Target, a RelE/ParE family toxin of a type II toxin-antitoxin system from Acidobacteriaceae (possibly one domain of the protein): MPLQVEYHKSAEKYLEKLDQPLQNRIKKKIEEIAAEPDNPRLSLPLAATTKRGSRVGKYRILLLVKEPLLYVVEVDSRGQIYRTL

Starting binder, a 125-residue nanobody (VHH): EVQLVESGGGLVEAGGSLRLSCVASGLTSSIRAMAWFRQVPGQEREFVSHISVKLGFTYYADSVKGRFTISRDNAKNAMYLQMNELKPDDTAVYYCAARRAYGWPNRSPEKYDFWGQGTQVTVSS

The site comprised a strand near the target's N-terminus, including Y7, and a helical surface carrying K9, E12, K13, L15, E16, Q23 and K27. From the binder's CDR2, K54, L55 and F57 rested on the helical surface. In CDR3, Y102 lay against target K9, E12, K13 and E16, the G103 backbone hydrogen-bonded to target E12, and W104 paired backbone to backbone with target Y7.

All structures and effects described here came from a prediction model, and binding was never measured. Numbering is sequential along each chain and follows no antibody scheme. Every swap was made in the binder, and each variant was compared with the baseline, the best design up to that point.

With F57W in CDR2 and W104I in CDR3, predicted binding was improved. F57 had touched only target K27, whereas the larger tryptophan also reached Y7, L15 and Q23. I104 kept the backbone hydrogen bond and contact with target Y7 and added contact with E12. Wider coverage by the indole ring plausibly helped, although the two effects could not be separated. Both swaps entered the baseline.

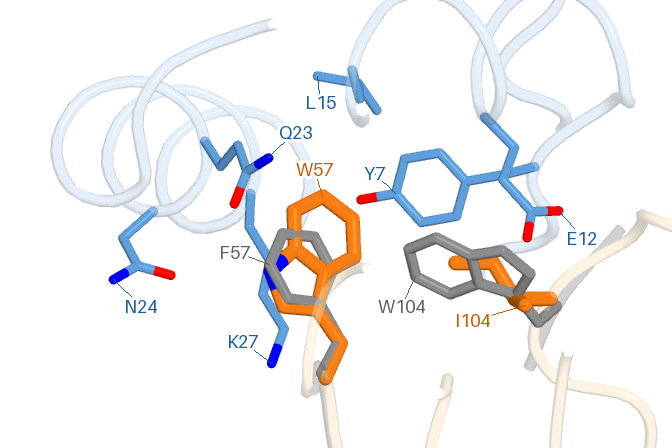
F57W and W104I, with old side chains in gray, new ones in orange and target Y7, E12, L15, Q23, N24 and K27 in blue. Only one of the repeated predictions is pictured each time, with dashes for its possible hydrogen bonds; the text follows the consensus of the predictions, so the two can differ.

The variant carrying R32S in CDR1 with L55I and W57Y in CDR2 came out far behind in the prediction. The model could not place it reliably, so only the old contacts could be read. R32 had formed a salt bridge with target E16, which serine cannot replace, and L55 had lain against target L15, E16 and Q23. Reshaping that leucine or shrinking the ring at 57 may also have contributed.

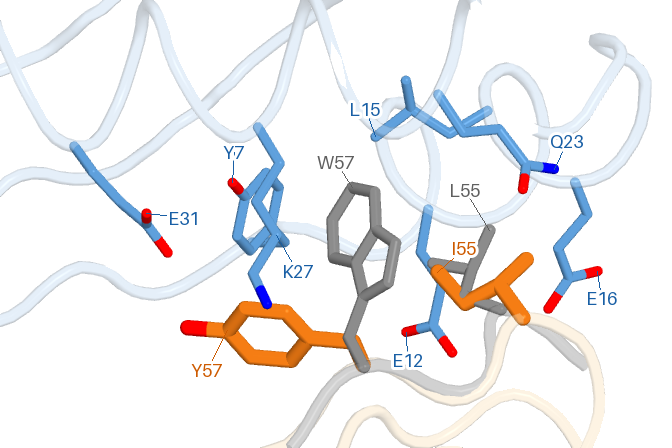
L55I and W57Y, laid onto the baseline pose near target Y7, L15, E16, Q23 and K27.

W57N, together with Y102W and R107T in CDR3, made the nanobody much less likely to bind, by the model, and left its position uncertain. Asparagine offered little of the surface that W57 had spread between target Y7 and K27. The other swaps enlarged the ring facing target K9, E12 and K13 and shortened a side chain that had only grazed Q4 and V5. No single cause could be assigned.

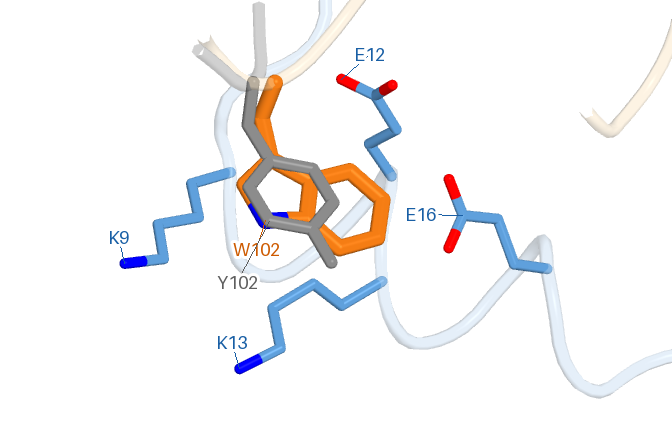
Y102W, superimposed on the baseline pose beside target K9, E12, K13 and E16.

When W57L was paired with I104W, the modelled interaction became much weaker. No dependable complex emerged. Tryptophan at 104 had been compatible with the starting interface, so suspicion fell more on leucine at 57, which is hydrophobic but lacks a broad, flat face to lay against target Y7, L15, Q23 and K27.

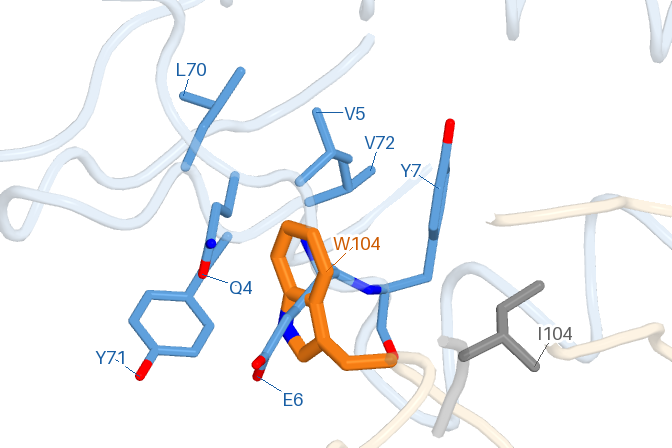
I104W, laid onto the baseline pose near target Q4 to Y7 and L70 to V72.

Combining L55Y, W57Y and Y102F greatly reduced predicted binding. These swaps put a bulky ring where leucine had met target L15, E16 and Q23, narrowed the neighbouring ring at 57, and removed the hydroxyl beside target K9, E12 and K13. With no credible pose to inspect, their shares of the loss remained unknown.

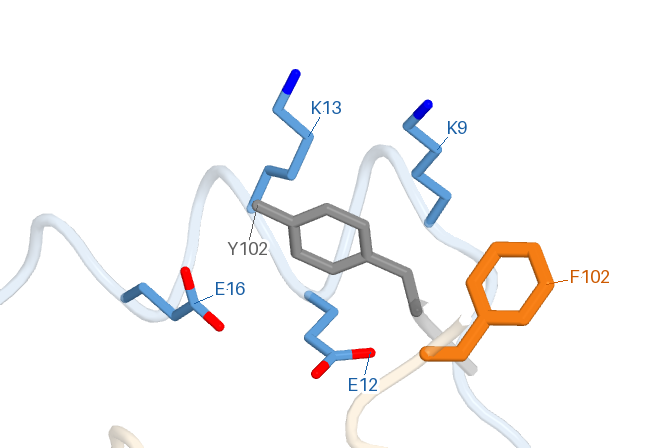
Y102F, superimposed on the baseline pose among target K9, E12, K13 and E16.

A variant with W57F, Y102W and the CDR3 swap P105G was expected to be a much weaker binder. Its placement was unresolved. The baseline's P105 had only brushed target V5 and E6, while residues 57 and 102 had both been well engaged. Phenylalanine at 57 had supported an interface in the starting design, so that reversion alone might not account for the loss.

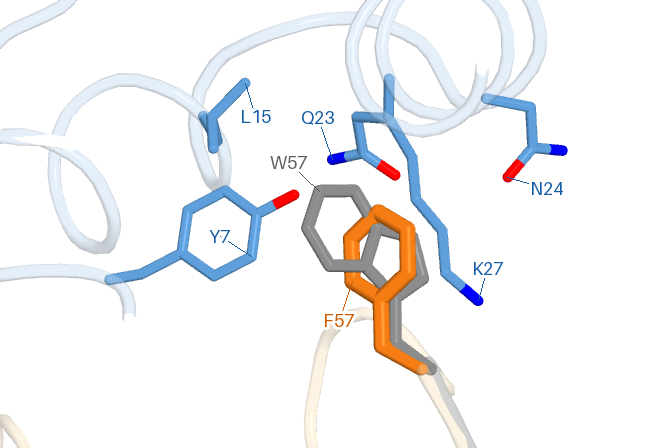
W57F, laid onto the baseline pose beside target Y7, L15, Q23, N24 and K27.

On its own, W57Q sharply weakened the modelled interaction. The model no longer settled on a binding mode, and here one position was responsible. Glutamine can hydrogen-bond, but it probably could not replace an indole covering target Y7 and L15 and the aliphatic portions of Q23 and K27.

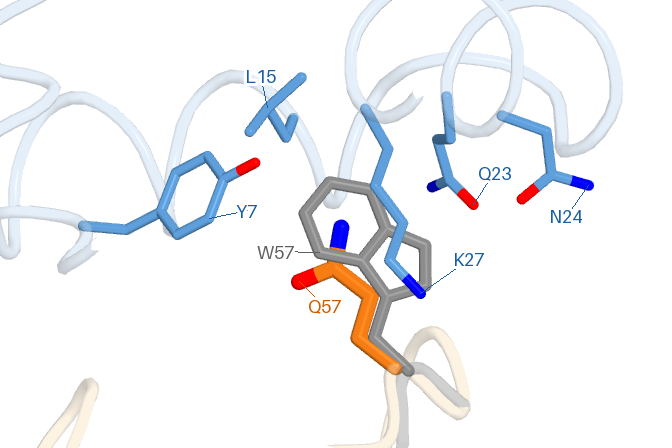
W57Q, superimposed on the baseline pose near target Y7, L15, Q23, N24 and K27.

The single swap Y102S left the design far less likely to bind, by the model. Tyrosine had stretched across target K9, E12 and K13, and the serine variant yielded no trustworthy complex. Since serine retains a hydroxyl, the loss suggested that this position needed a side chain large enough to lie along those long, charged residues.

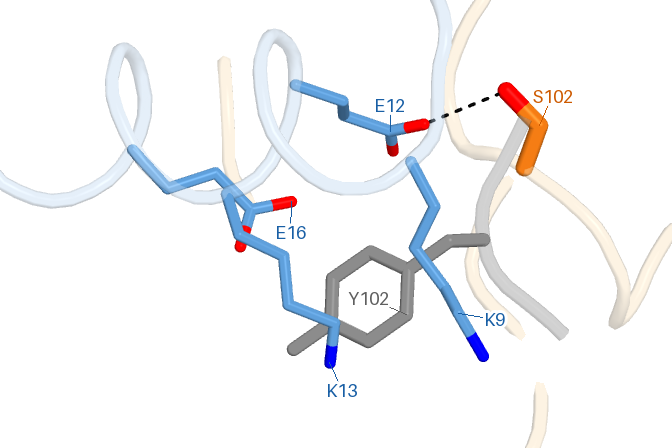
Y102S beside target K9, E12, K13 and E16.

S52I, in CDR2, came out ahead in the prediction. Serine had made no consistent contact, and isoleucine only just reached target E12, while the salt bridge from binder R32 to target E16 disappeared. These contacts did not explain the gain, though isoleucine may have filled space at the interface or steadied the loop. The swap joined the baseline.

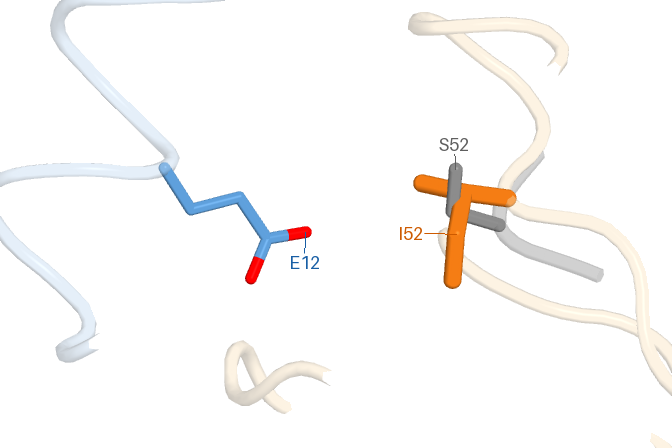
S52I next to target E12.

With Y102R and the CDR3 swap N106I, predicted binding was essentially unchanged. Arginine kept the contacts with target K9, E12 and K13 and formed a salt bridge with E16, but brought its positive charge close to K13. Unlike the asparagine, I106 engaged target E6, by contact and by a backbone hydrogen bond. Binder I52 settled against target Y7 and E12, and binder Y59 hydrogen-bonded to Y7. However, I104 lost its contacts with target Y7 and E12, including the backbone pairing. Gains and losses apparently cancelled, and the baseline was retained.

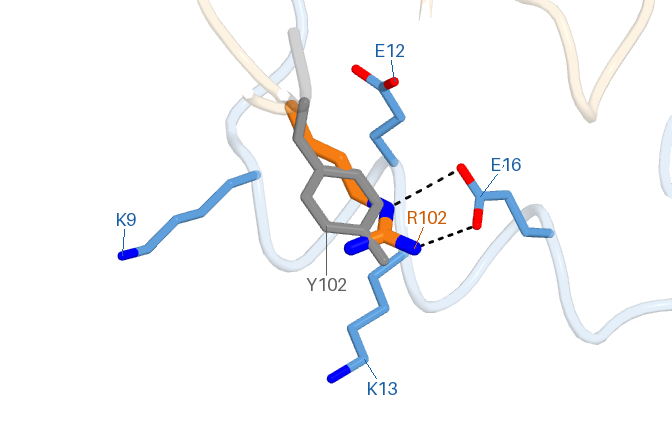
Y102R among target K9, E12, K13 and E16.

Y102R alone came out about level in the prediction. The salt bridge to target E16 and the close approach to K13 recurred, as did the added contacts of binder I52 and Y59. This time I104 kept its backbone bond, but it lost contact with target E12, and binder P105 drew away from target E6. Arginine seemed long enough to stand in for tyrosine, with attraction perhaps offset by repulsion. It was not adopted at this step.

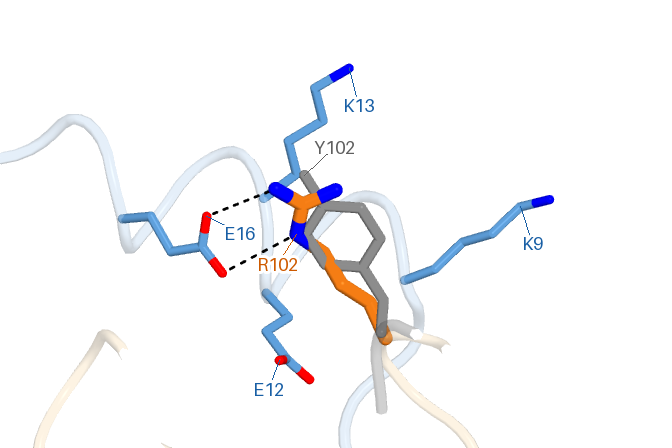
Y102R with target K9, E12, K13 and E16.

Predicted binding was strongly reduced by Y59E in CDR2 combined with Y102W. The model found no convincing arrangement for the complex. Y59 had lightly touched target Y7 and K27, and glutamate replaced its ring with a charge that may have been costly to bury. Tryptophan might also have fitted poorly at 102, but it was never examined alone.

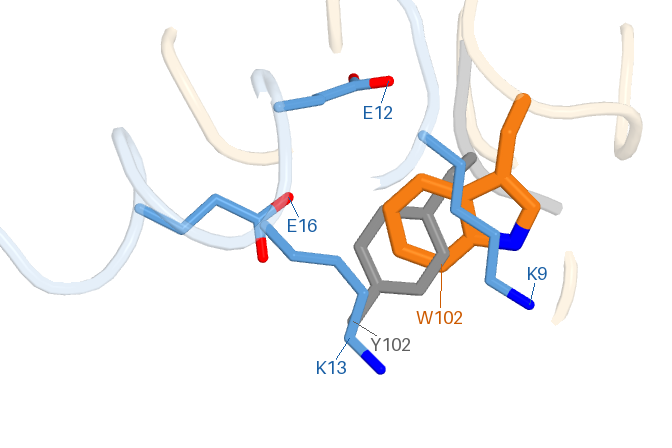
Y102W near target K9, E12, K13 and E16.

W57Y, as a single swap, was expected to give a far weaker binder. In this baseline, W57 hydrogen-bonded to target N24 as well as covering Y7, L15, Q23 and K27, whereas the tyrosine variant could not be positioned with confidence. Aromatic character was apparently insufficient, which pointed to the size and shape of the indole and possibly its NH group.

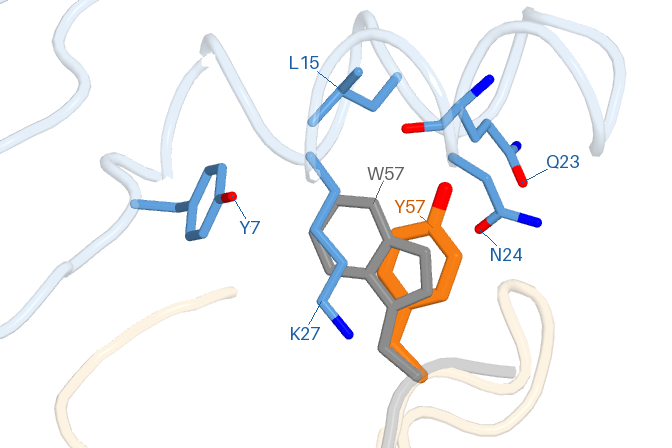
W57Y, laid onto the baseline pose beside target Y7, L15, Q23, N24 and K27.

The modelled interaction grew stronger with Y102R, P105G and N106I together. R102 again bridged to target E16 while lying near K13. Where proline had simply rested against target E6, G105 made a backbone hydrogen bond to it, and I106 added contact with the same residue. Binder I52 gained contact with target Y7, and binder Y59 met V5 and hydrogen-bonded to Y7. I104 loosened against target Y7 and E12 but kept its backbone bond.

Because Y102R with N106I had been neutral, P105G made the difference in this setting. Glycine restores the backbone NH that proline lacks, and its flexibility probably let CDR3 follow the target strand. All three swaps were carried forward.

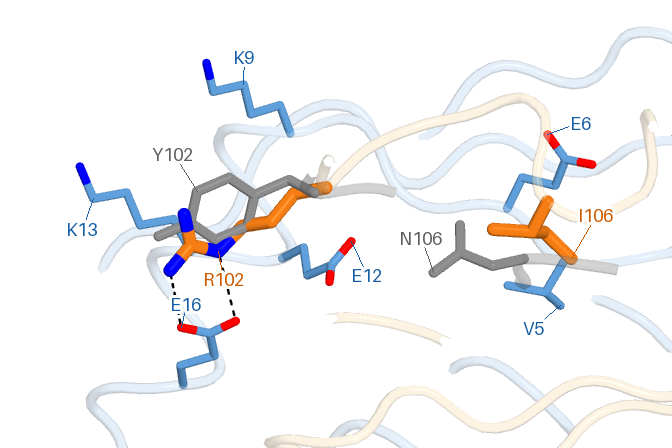
Y102R and N106I with target V5, E6, K9, E12, K13 and E16.

Y59F made the nanobody more likely to bind, by the model. Phenylalanine stayed against target Y7 but gave up the hydrogen bond to it and the contact with V5, and binder I52 also parted from target Y7. The contacts therefore offered no clear explanation. One possibility is that burying the hydroxyl had cost more than its hydrogen bond returned. F59 became part of the baseline.

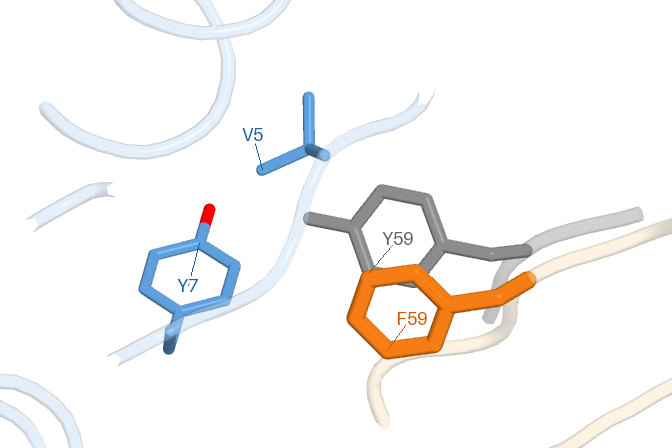
Y59F beside target V5 and Y7.

I106P fell far behind in the prediction. Proline still touched target E6, and binder F59 gained contact with target V5. However, I104 lost its backbone bond to target Y7 and its contact with H8, and framework residue D62 left target M1. The rigid proline probably distorted the run of CDR3 along the strand. The broken bond was unlikely to be the whole cause, since the neutral Y102R and N106I variant had also lacked it. Isoleucine was kept.

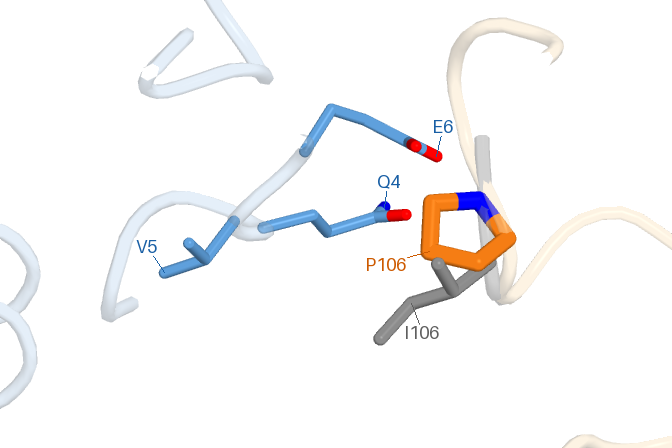
I106P near target Q4, V5 and E6, with the previous binder laid onto the new pose.

The best design overall carried S52I, F57W, Y59F, Y102R, W104I, P105G and N106I. It came out far ahead of the starting nanobody in the prediction, with a confidently modelled interface.

Final binder: EVQLVESGGGLVEAGGSLRLSCVASGLTSSIRAMAWFRQVPGQEREFVSHIIVKLGWTFYADSVKGRFTISRDNAKNAMYLQMNELKPDDTAVYYCAARRARGIGIRSPEKYDFWGQGTQVTVSS

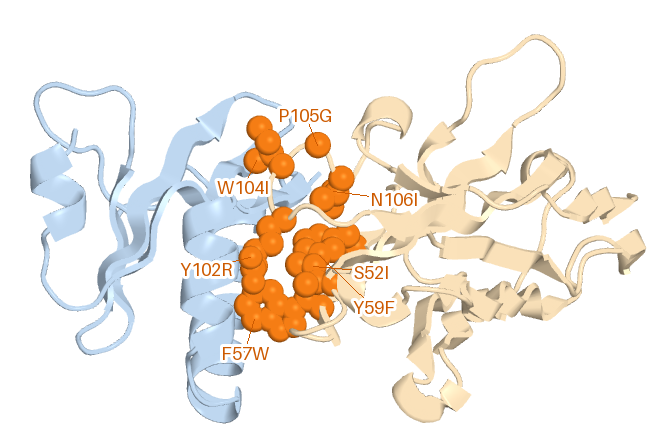
The whole final complex, with the target in pale blue, the binder in pale orange and side chains that differ from the start as orange spheres.

For this target, the predictions favored a binder that covered the helical surface and followed the adjacent strand. The clearest preference was for tryptophan at binder position 57, across target Y7, L15, Q23 and K27. Around it, they favored isoleucine at 52 near target E12 and phenylalanine at 59 against Y7. Binder K54 and L55 remained against target E16, with L55 also covering L15 and Q23, though neither was tested alone. Position 102 suited tyrosine or arginine, both large enough to span target K9, E12 and K13, with arginine adding a salt bridge to E16.

Along the strand, the favored design relied heavily on backbone hydrogen bonds, from binder I104 to target Y7 and G105 to E6, preceded by G103 bonding to E12. Binder I106 lay against target E6, while R107 touched Q4, hydrogen-bonded to the V5 backbone and formed a salt bridge with E6. The predictions argued against smaller residues at 57, even tyrosine, against serine at 102, and against proline at 106 or, alongside R102 and I106, at 105. Tryptophan at 102 and glutamate at 59 were also doubtful choices, although they were seen only in combination with other swaps.